Substitutions in a nanobody against a STAS domain-containing protein

The target, a STAS domain-containing protein from Streptosporangiaceae: MTLRHDSASEPDDATAADVTDAILYADRQLRLTYRPRPGAALIQLIGEVDSTNRPALAETLTRAGHDGDLLLIDLRHLCFVDAGGMRLLAQLCQAGTARVVNVPPYLRRLAELLDLPLCDGAPVVPTAAPIDAPDAG

The starting nanobody, numbered sequentially along its chain: QVQLVESGGGLVQAGGSLRLSCTASGRTSGIFAYAWFRQAPGKEREFLATVLWKGDRTYYMDSVKGRFTISRDKGKNTVYLQMDSLKPEDTAVYYCTANYYYGDEVEYWGQGTQVTVSS

A model of the two together, with the target as the first chain:
């Protein structure tokens, strides 16, 4: 993949990771990014979730799933999550509105300790929503 | 290529309002989101707001929610940022960006428009 450097921006790993993704939420410790897929929204959680941003995270994820899209929540770059954040993720999974991917080992251990099922291997909830791909212009 | 041109910046007193515009031209099919960012001198670039093409869904940085409103003109490839209750700390260069389904792997940015809020 060939990327042009932005001479006005400092080169760092966060900028390179988000070349095509939109930002849905940001604070000083957490960023949510978005990329559309047919029938789904690919969401990355980047950074840390705790009580200071958990309500905003919940609101953002609810809005991102509003049109019936399945949320594919990528946890690869989630560095910390508290018990409330884990319960939020598990709740979305149990409701069938989200699936988690790239679960780091520490998170899997935390889910076991909290007896909270993660849906990284769960069946995808069927959707009748049409594929929302842009027309070629 | 996509080109983005911001306009509407200027000098305004605290408590005032400004409306910024961003017009996209070129290969605009396949843009799935527009966003506004700002950068004050010596500070990092700061996300403000995103509007998604589907359903006109909007998302905001917490500190500007309620004061700033992002919107899109469905017929004109134009995105707006309505800024109300402006404060001196809102002084910055404001940038529009676009996110694209396919094509180039780089973000598209405008050249920016200066907003200065005086007391």
């Amino acid at each position: 993949m060939t990327l042009r450097h932005d001479s006005a921006s400092e080169p760092d790993d966060a900028t390179a990771a988000d070349v095509t993704d939109a930002i849905l939420y940001a604070d000083r410790q957490l960023r949510l990014t978005y990329r559309p897929r047919p029938g789904a929204a690919l969401i990355q959680l980047i950074g840390e979730v705790d009580s200071t941003n958990r309500p905003a995270l919940a609101e953002t994820l609810t809005r991102a799933g509003h049109d019936g899209d399945l949320l594919l929540i990528d946890l690869r770059h989630l560095c910390f999550v508290d018990a409330g954040g884990m319960r939020l993720l598990a709740q979305l999974c149990q409701a069938g509105t989200a699936r988690v991917v790239n679960v780091p080992p520490y998170l899997r251990r935390l889910a076991e300790l909290l007896d909270l099922p993660l849906c990284d291997g769960a069946p995808v909830v069927p959707t009748a929503a049409p594929i929302d791909a842009p027309d070629a212009g | 290529q996509v080109q983005l041109v911001e306009s509407g910046g200027g000098l305004v007193q605290a408590g005032g309002s400004l409306r910024l515009s961003c017009t996209a031209s070129g290969r605009t099919s396949g843009i799935f989101a527009y966003a506004w960012f700002r950068q004050a001198p010596g500070k990092e670039r700061e996300f403000l707001a995103t509007v998604l093409w589907k359903g006109d869904r909007t998302y905001y940085m917490d500190s500007v929610k309620g004061r700033f409103t992002i919107s899109r003109d469905k017929g004109k490839n134009t995105v707006y940022l309505q800024m109300d209750s402006l404060k001196p700390e809102d002084t910055a260069v404001y940038y529009c960006t676009a996110n694209y389904y396919y094509g180039d792997e780089v973000e598209y940015w405008g050249q920016g428009t200066q907003v200065t809020v005086s007391s």

None of these binders has been made or assayed; every structure and outcome is computed.

(1) Q: Does the mutant with p.Thr50Ser and p.Leu52Gln lose predicted affinity against the reference, our best design so far and for now the starting nanobody? A: Yes, a great deal. In the reference's CDR2, Thr50 hydrogen-bonds to the backbone of target Ile23, and Leu52 rests against target Tyr34. The mutant cannot be placed reliably, so its contacts are unknown. Losing a methyl group and turning a leucine polar may together leave too little hydrophobic surface.

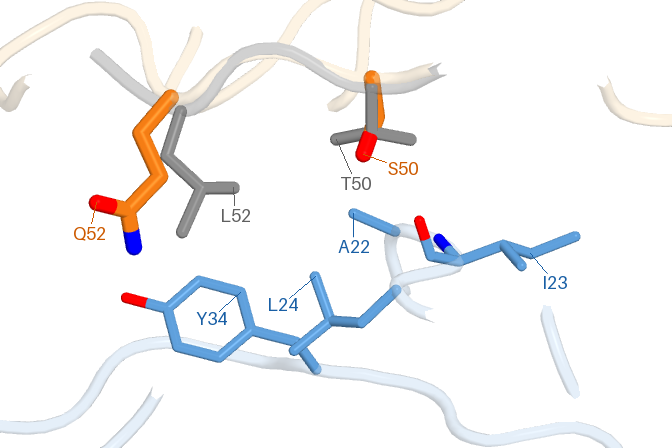
Binder p.Leu52Gln and p.Thr50Ser are laid onto the reference pose, with old side chains gray, new ones orange, and target Ala22, Ile23, Leu24 and Tyr34 blue. Only one of the repeated predictions is pictured each time, with dashes for its possible hydrogen bonds; some don't hold up in repeat predictions, and the text doesn't count them.

(2) Q: With p.Phe32Trp, p.Thr50Gln and p.Tyr101Trp, would the binder hold the target more firmly? A: No, far less firmly, by prediction. Binder Phe32, in CDR1, nestles among target Ala22, Tyr34, Arg35 and Pro36, and Tyr101, in CDR3, leans on that same proline. All three replacements are larger, so crowding is plausible, but there is no dependable mutant pose to confirm it.

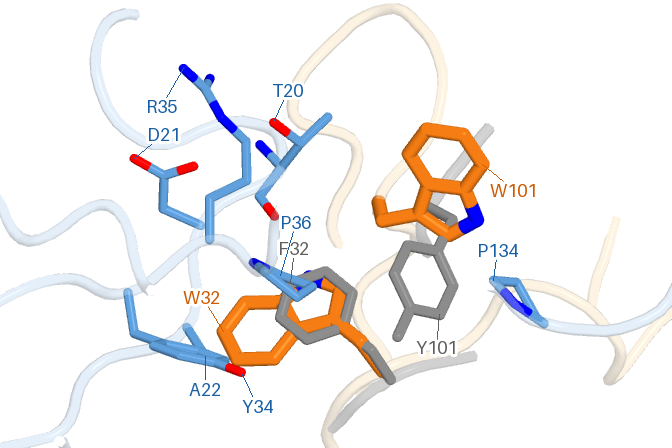
Binder p.Phe32Trp and p.Tyr101Trp are overlaid on the reference pose near target Ala22, Tyr34, Arg35 and Pro36.

(3) Q: Would a mutant with p.Phe32Asp, p.Tyr59Phe and p.Tyr101Phe outcompete the reference? A: No, it is expected to lose by a wide margin. Tyr59, in CDR2, lies against target Leu24, Thr60 and Arg63 and hydrogen-bonds to the backbone of Ala64. Phenylalanine lacks the hydroxyl for that bond, while binder Asp32 puts a charge where a ring fitted. Either could explain why no clear binding mode emerges.

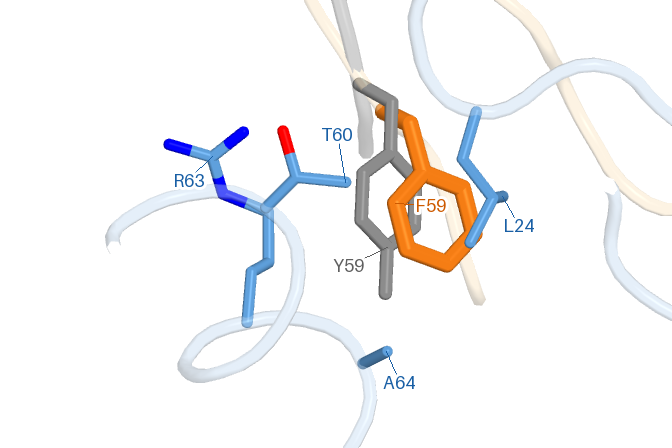
Binder p.Tyr59Phe is shown with target Leu24, Thr60, Arg63 and Ala64.

(4) Q: So if I introduce p.Gly30Asn, p.Phe32Tyr and p.Glu107Asp, does binding go down? A: Yes, predicted binding drops sharply. The binder shifts, its Tyr32 only grazes target Pro38 and Gly39, and its Asn99 no longer rests on target Ala22. Binder position 107 loses a faint touch on target Val19, and position 30 has no stable contact before or after. The added hydroxyl may fit poorly in the old phenylalanine site, though this mutant does not isolate it.

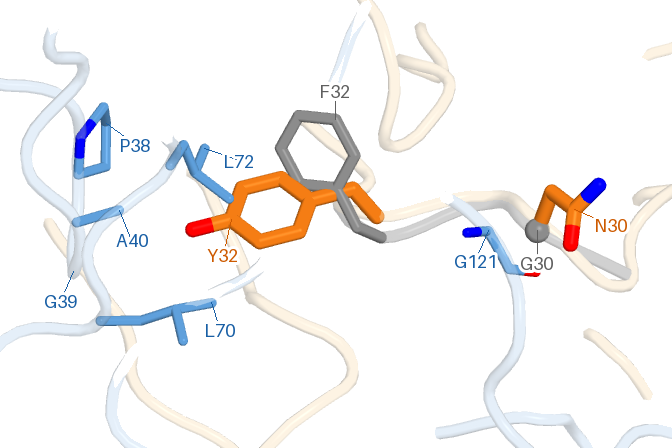
Binder p.Phe32Tyr and p.Gly30Asn appear near target Pro38, Gly39 and Ala40, with the old binder laid onto the new pose.

(5) Q: Can p.Tyr59Leu, p.Glu105Trp and p.Glu107Ile be regarded as beneficial for engaging the target? A: No, they are computed to be highly detrimental. The two CDR3 glutamates only brush target Val19, with Glu105 also grazing target Thr20. Binder Tyr59 is much more engaged, making the loss of its ring and hydroxyl a natural suspect, but the mutant's placement is too uncertain to tell.

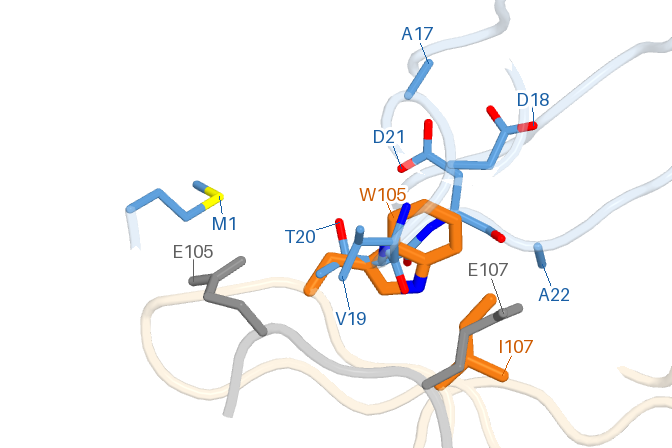
Binder p.Glu105Trp and p.Glu107Ile are set on the reference pose beside target Asp18, Val19, Thr20 and Asp21.

(6) Q: Does the mutant with p.Phe32Asp, p.Tyr101Met and p.Val106Met lose affinity? A: Yes, the predicted loss is large. Both binder rings that meet target Pro36 disappear, whereas binder Val106 only skims target Val19 to begin with. No trustworthy pose results. Aspartate is costly to strip of water and probably suits the Phe32 site badly, although again it does not come alone.

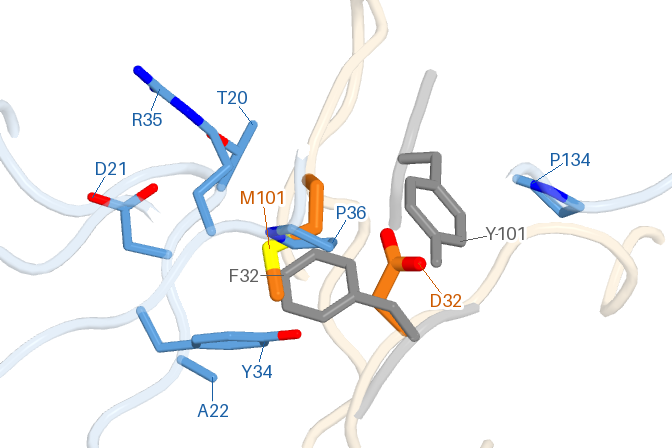
Binder p.Phe32Asp and p.Tyr101Met are superimposed on the reference pose near target Ala22, Tyr34, Arg35 and Pro36.

(7) Q: With p.Tyr101Glu and p.Glu107Gln, would the binder hold on more firmly? A: Yes, more firmly as modelled, and this mutant becomes the reference. Binder Glu101 still meets target Pro36, and its backbone now hydrogen-bonds to target Arg35, so a ring appears unnecessary here. Binder Gln107 lightly touches target Asp21 as well as Val19; removing a negative charge beside that aspartate may help. Elsewhere, binder Phe47 gains contact with target Tyr25, and binder Asn99 trades its contact with target Ala22 for a hydrogen bond to the backbone of Thr20. The credit belongs to the pair.

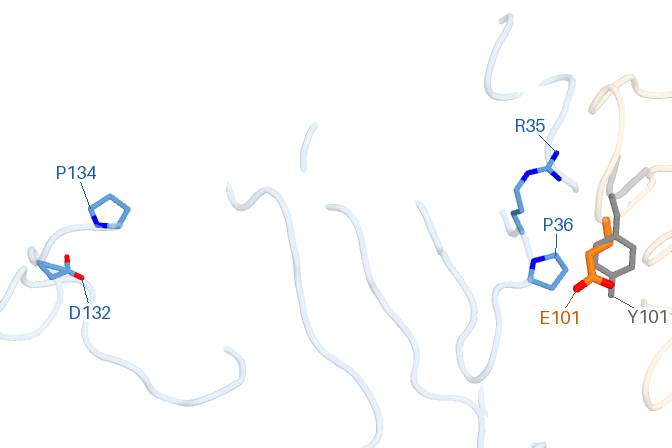
Binder p.Tyr101Glu is shown with target Arg35, Pro36, Asp132 and Pro134.

(8) Q: Would a mutant with p.Thr50Val, p.Leu52Gln and p.Tyr59Val outcompete this reference? A: No, it is predicted to fall far behind. Valine mimics the shape of binder Thr50 but cannot make its side-chain hydrogen bond to target Ile23. Glutamine brings polarity against target Leu24 and Tyr34, and the other valine removes the tyrosine that now bonds to the backbones of target Arg63 and Ala64. With no reliable pose, these likely costs cannot be separated.

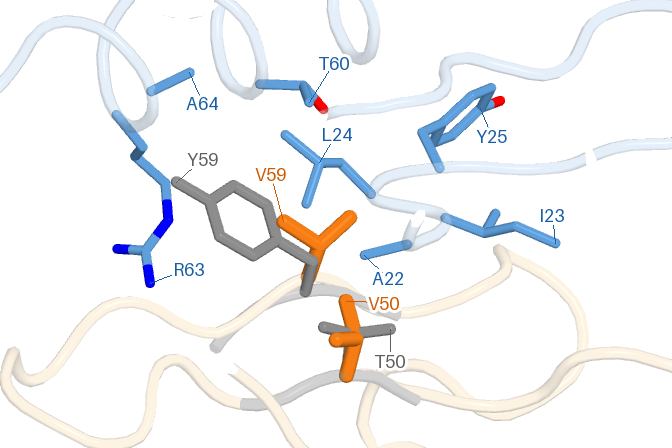
Binder p.Tyr59Val and p.Thr50Val are laid onto the reference pose near target Ile23, Leu24, Thr60, Arg63 and Ala64.

(9) Q: So if I introduce p.Lys54Asn, p.Asn99Gly and p.Tyr100Leu, does binding go down? A: Yes, computed binding falls steeply. In the reference, Lys54 just reaches target Asp67, Asn99 bonds to the backbone of target Thr20, and the backbone of Tyr100 bonds to target Arg35. Glycine removes the bonding amide and may loosen CDR3, though the mutant's own contacts remain unresolved.

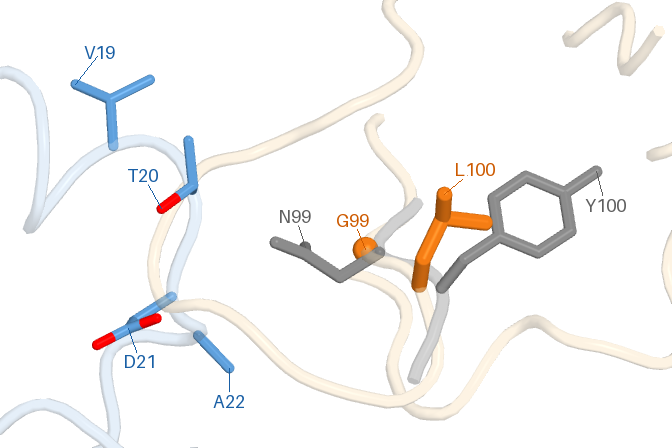
Binder p.Asn99Gly and p.Tyr100Leu are overlaid on the reference pose beside target Val19, Thr20, Asp21 and Ala22.

(10) Q: Can p.Leu52Phe, p.Tyr100Arg and p.Tyr102Leu be counted as beneficial? A: No, they are strongly detrimental in the prediction. Phenylalanine may be too bulky where binder Leu52 fits against target Leu24 and Tyr34, and the new arginine could repel target Arg35. Binder Tyr102 has only a glancing contact with target Pro38 to lose. These are inferences from the reference, since the mutant finds no convincing placement.

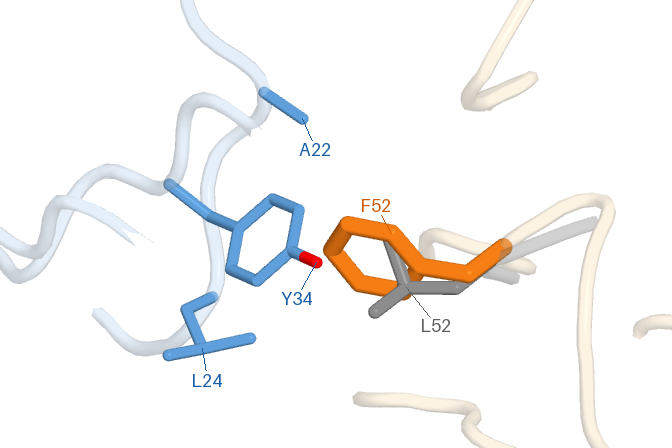
Binder p.Leu52Phe is shown with target Ala22, Leu24 and Tyr34.

(11) Q: Does the mutant with p.Asn99Tyr and p.Val106Leu lose affinity? A: Yes, modelled affinity is greatly reduced. Binder Val106 has no lasting contact in this reference, whereas Asn99 bonds to the target backbone at Thr20. A large ring probably cannot stand in for that compact amide, but the pose is uncertain and the leucine may contribute too.

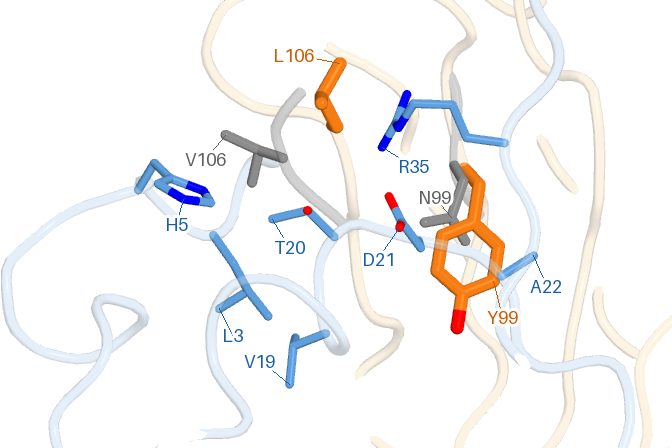
Binder p.Asn99Tyr and p.Val106Leu are set on the reference pose near target Val19, Thr20, Asp21, Ala22 and Arg35.

(12) Q: With p.Thr50Asp, p.Tyr59Phe and p.Tyr102Arg, would the binder grip more firmly? A: No, the expected grip is far weaker. Aspartate brings a charge to the backbone of target Ile23, phenylalanine removes the hydroxyl near target Arg63 and Ala64, and arginine replaces a marginal neighbor of target Pro38. Disrupted CDR2 hydrogen bonding is a reasonable guess, with no credible pose to check it against.

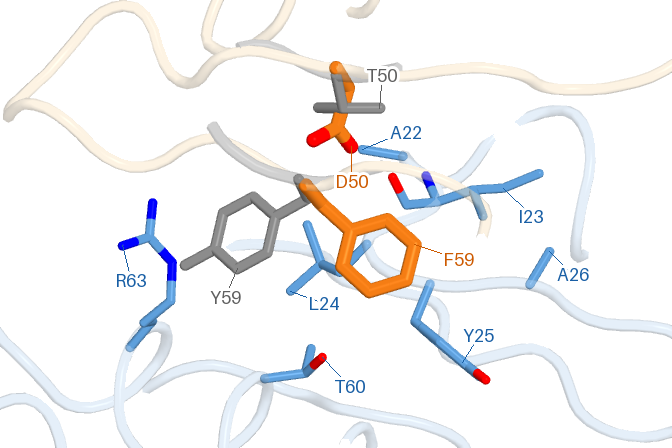
Binder p.Tyr59Phe and p.Thr50Asp are superimposed on the reference pose near target Ile23, Leu24, Thr60 and Arg63.

(13) Q: Would a mutant with p.Trp53Leu, p.Gly103Glu and p.Val106Ile outcompete the reference? A: Yes, it is predicted to, and it becomes the new reference. Binder positions 53 and 103 have no stable target contact before or after, but Ile106 gains a backbone-to-backbone hydrogen bond with target Thr20. The pose shifts: binder Arg45 and Lys54 form salt bridges with target Asp18 and Asp69 respectively, and binder Asn99 regains target Ala22. Isoleucine suits an extended backbone, but so does valine, so the contacts do not reveal which substitution drives the shift.

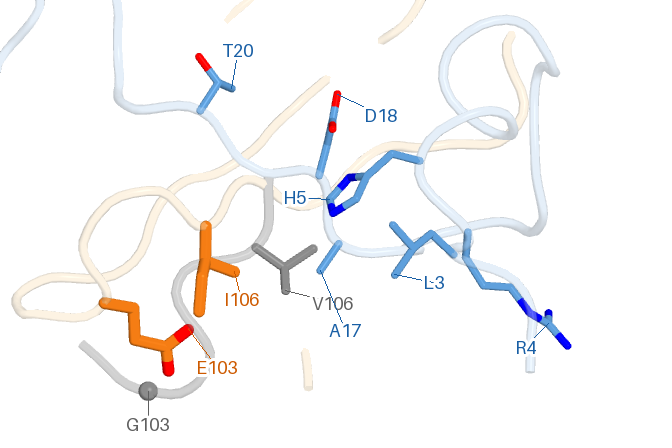
Binder p.Val106Ile and p.Gly103Glu are shown with target Leu3, Arg4, His5, Ala17, Asp18 and Thr20.

(14) Q: So if I introduce p.Tyr59Gly and p.Ile106Leu, does binding go down? A: Yes, predicted binding drops. Where binder Tyr59 covers target Leu24, Thr60 and Arg63, glycine scarcely reaches Leu24. Binder Leu106 only grazes target Thr20, without the backbone bond. Nearby, binder Asp104 loses its salt bridge to target Arg37, and binder Glu105 and Gln107 lose backbone bonds to target Asp21 and Asp18. A new backbone bond from binder Tyr60 to target Ala26 and a contact between binder Asp62 and target Asp27 apparently do not compensate.

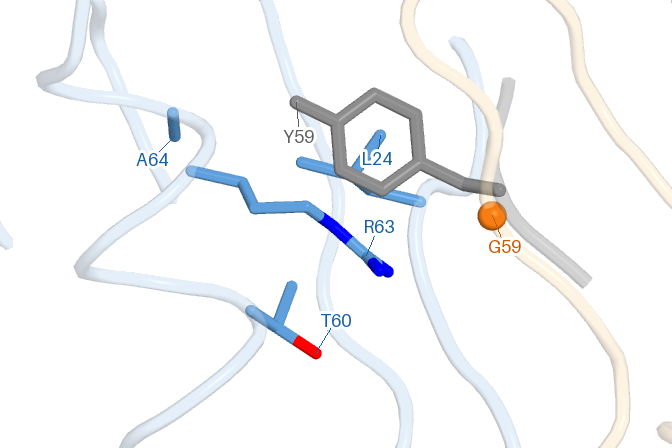
Binder p.Tyr59Gly is shown with target Leu24, Thr60, Arg63 and Ala64.

(15) Q: Can p.Asp104Glu and p.Glu105Met be regarded as beneficial? A: No, they are detrimental to computed binding. In the reference, Asp104 forms salt bridges with target Arg35 and Arg37. Binder Glu105 also pairs with target Arg35, and its backbone bonds to target Thr20 and Asp21. In the mutant's shifted pose, Glu104 has no steady partner and Met105 simply lies against target Thr20 and Arg35. Binder Arg45 also loses its bridge to target Asp18, and binder Asp62 its hold on target Tyr25 and Ala26. Methionine removes a like charge near target Asp21, but the lost bonds seem to matter more.

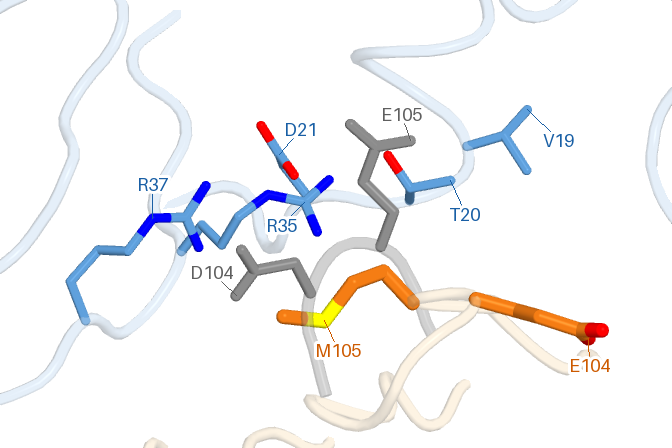
Binder p.Glu105Met and p.Asp104Glu are shown with target Val19, Thr20, Asp21, Arg35 and Arg37.

The best design is mutant 13, carrying p.Trp53Leu, p.Tyr101Glu, p.Gly103Glu, p.Val106Ile and p.Glu107Gln. It is predicted to bind far better than the start, and its interface is modelled with confidence.

Its sequence: QVQLVESGGGLVQAGGSLRLSCTASGRTSGIFAYAWFRQAPGKEREFLATVLLKGDRTYYMDSVKGRFTISRDKGKNTVYLQMDSLKPEDTAVYYCTANYEYEDEIQYWGQGTQVTVSS

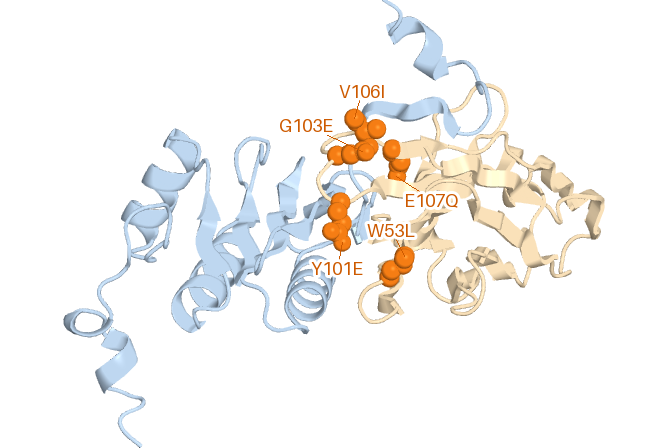
The whole final complex shows the target in pale blue and the binder in pale orange, with side chains that differ from the start as orange spheres.

What does this target want from a binder? Every mutant combines substitutions, so preferences at single positions are inferred. The predictions favor a closely fitted hydrophobic center: binder Phe32 against target Ala22, Tyr34 and Pro36, binder Phe37 and Phe47 against target Ile23, and binder Leu52 and Tyr59 around target Leu24. They also favor small polar side chains, binder Thr50 and Asn99, bonding to the target backbone.

Around that center, they favor backbone pairing of binder residues 105 to 107 and 109 with target Thr20, Asp18 and Ala16, with isoleucine at binder position 106 and neutral glutamine at 107. Charges are best matched: binder Asp104 and Glu105 face target Arg35, with Asp104 also reaching target Arg37, while binder Arg45, Lys54, Arg57 and Lys65 face target Asp18, Asp69, Asp67 and Glu59. The predictions argue against added charge or bulk at binder position 32, against replacing Thr50, Leu52, Tyr59 or Asn99, and against disturbing the acidic pair at 104 and 105.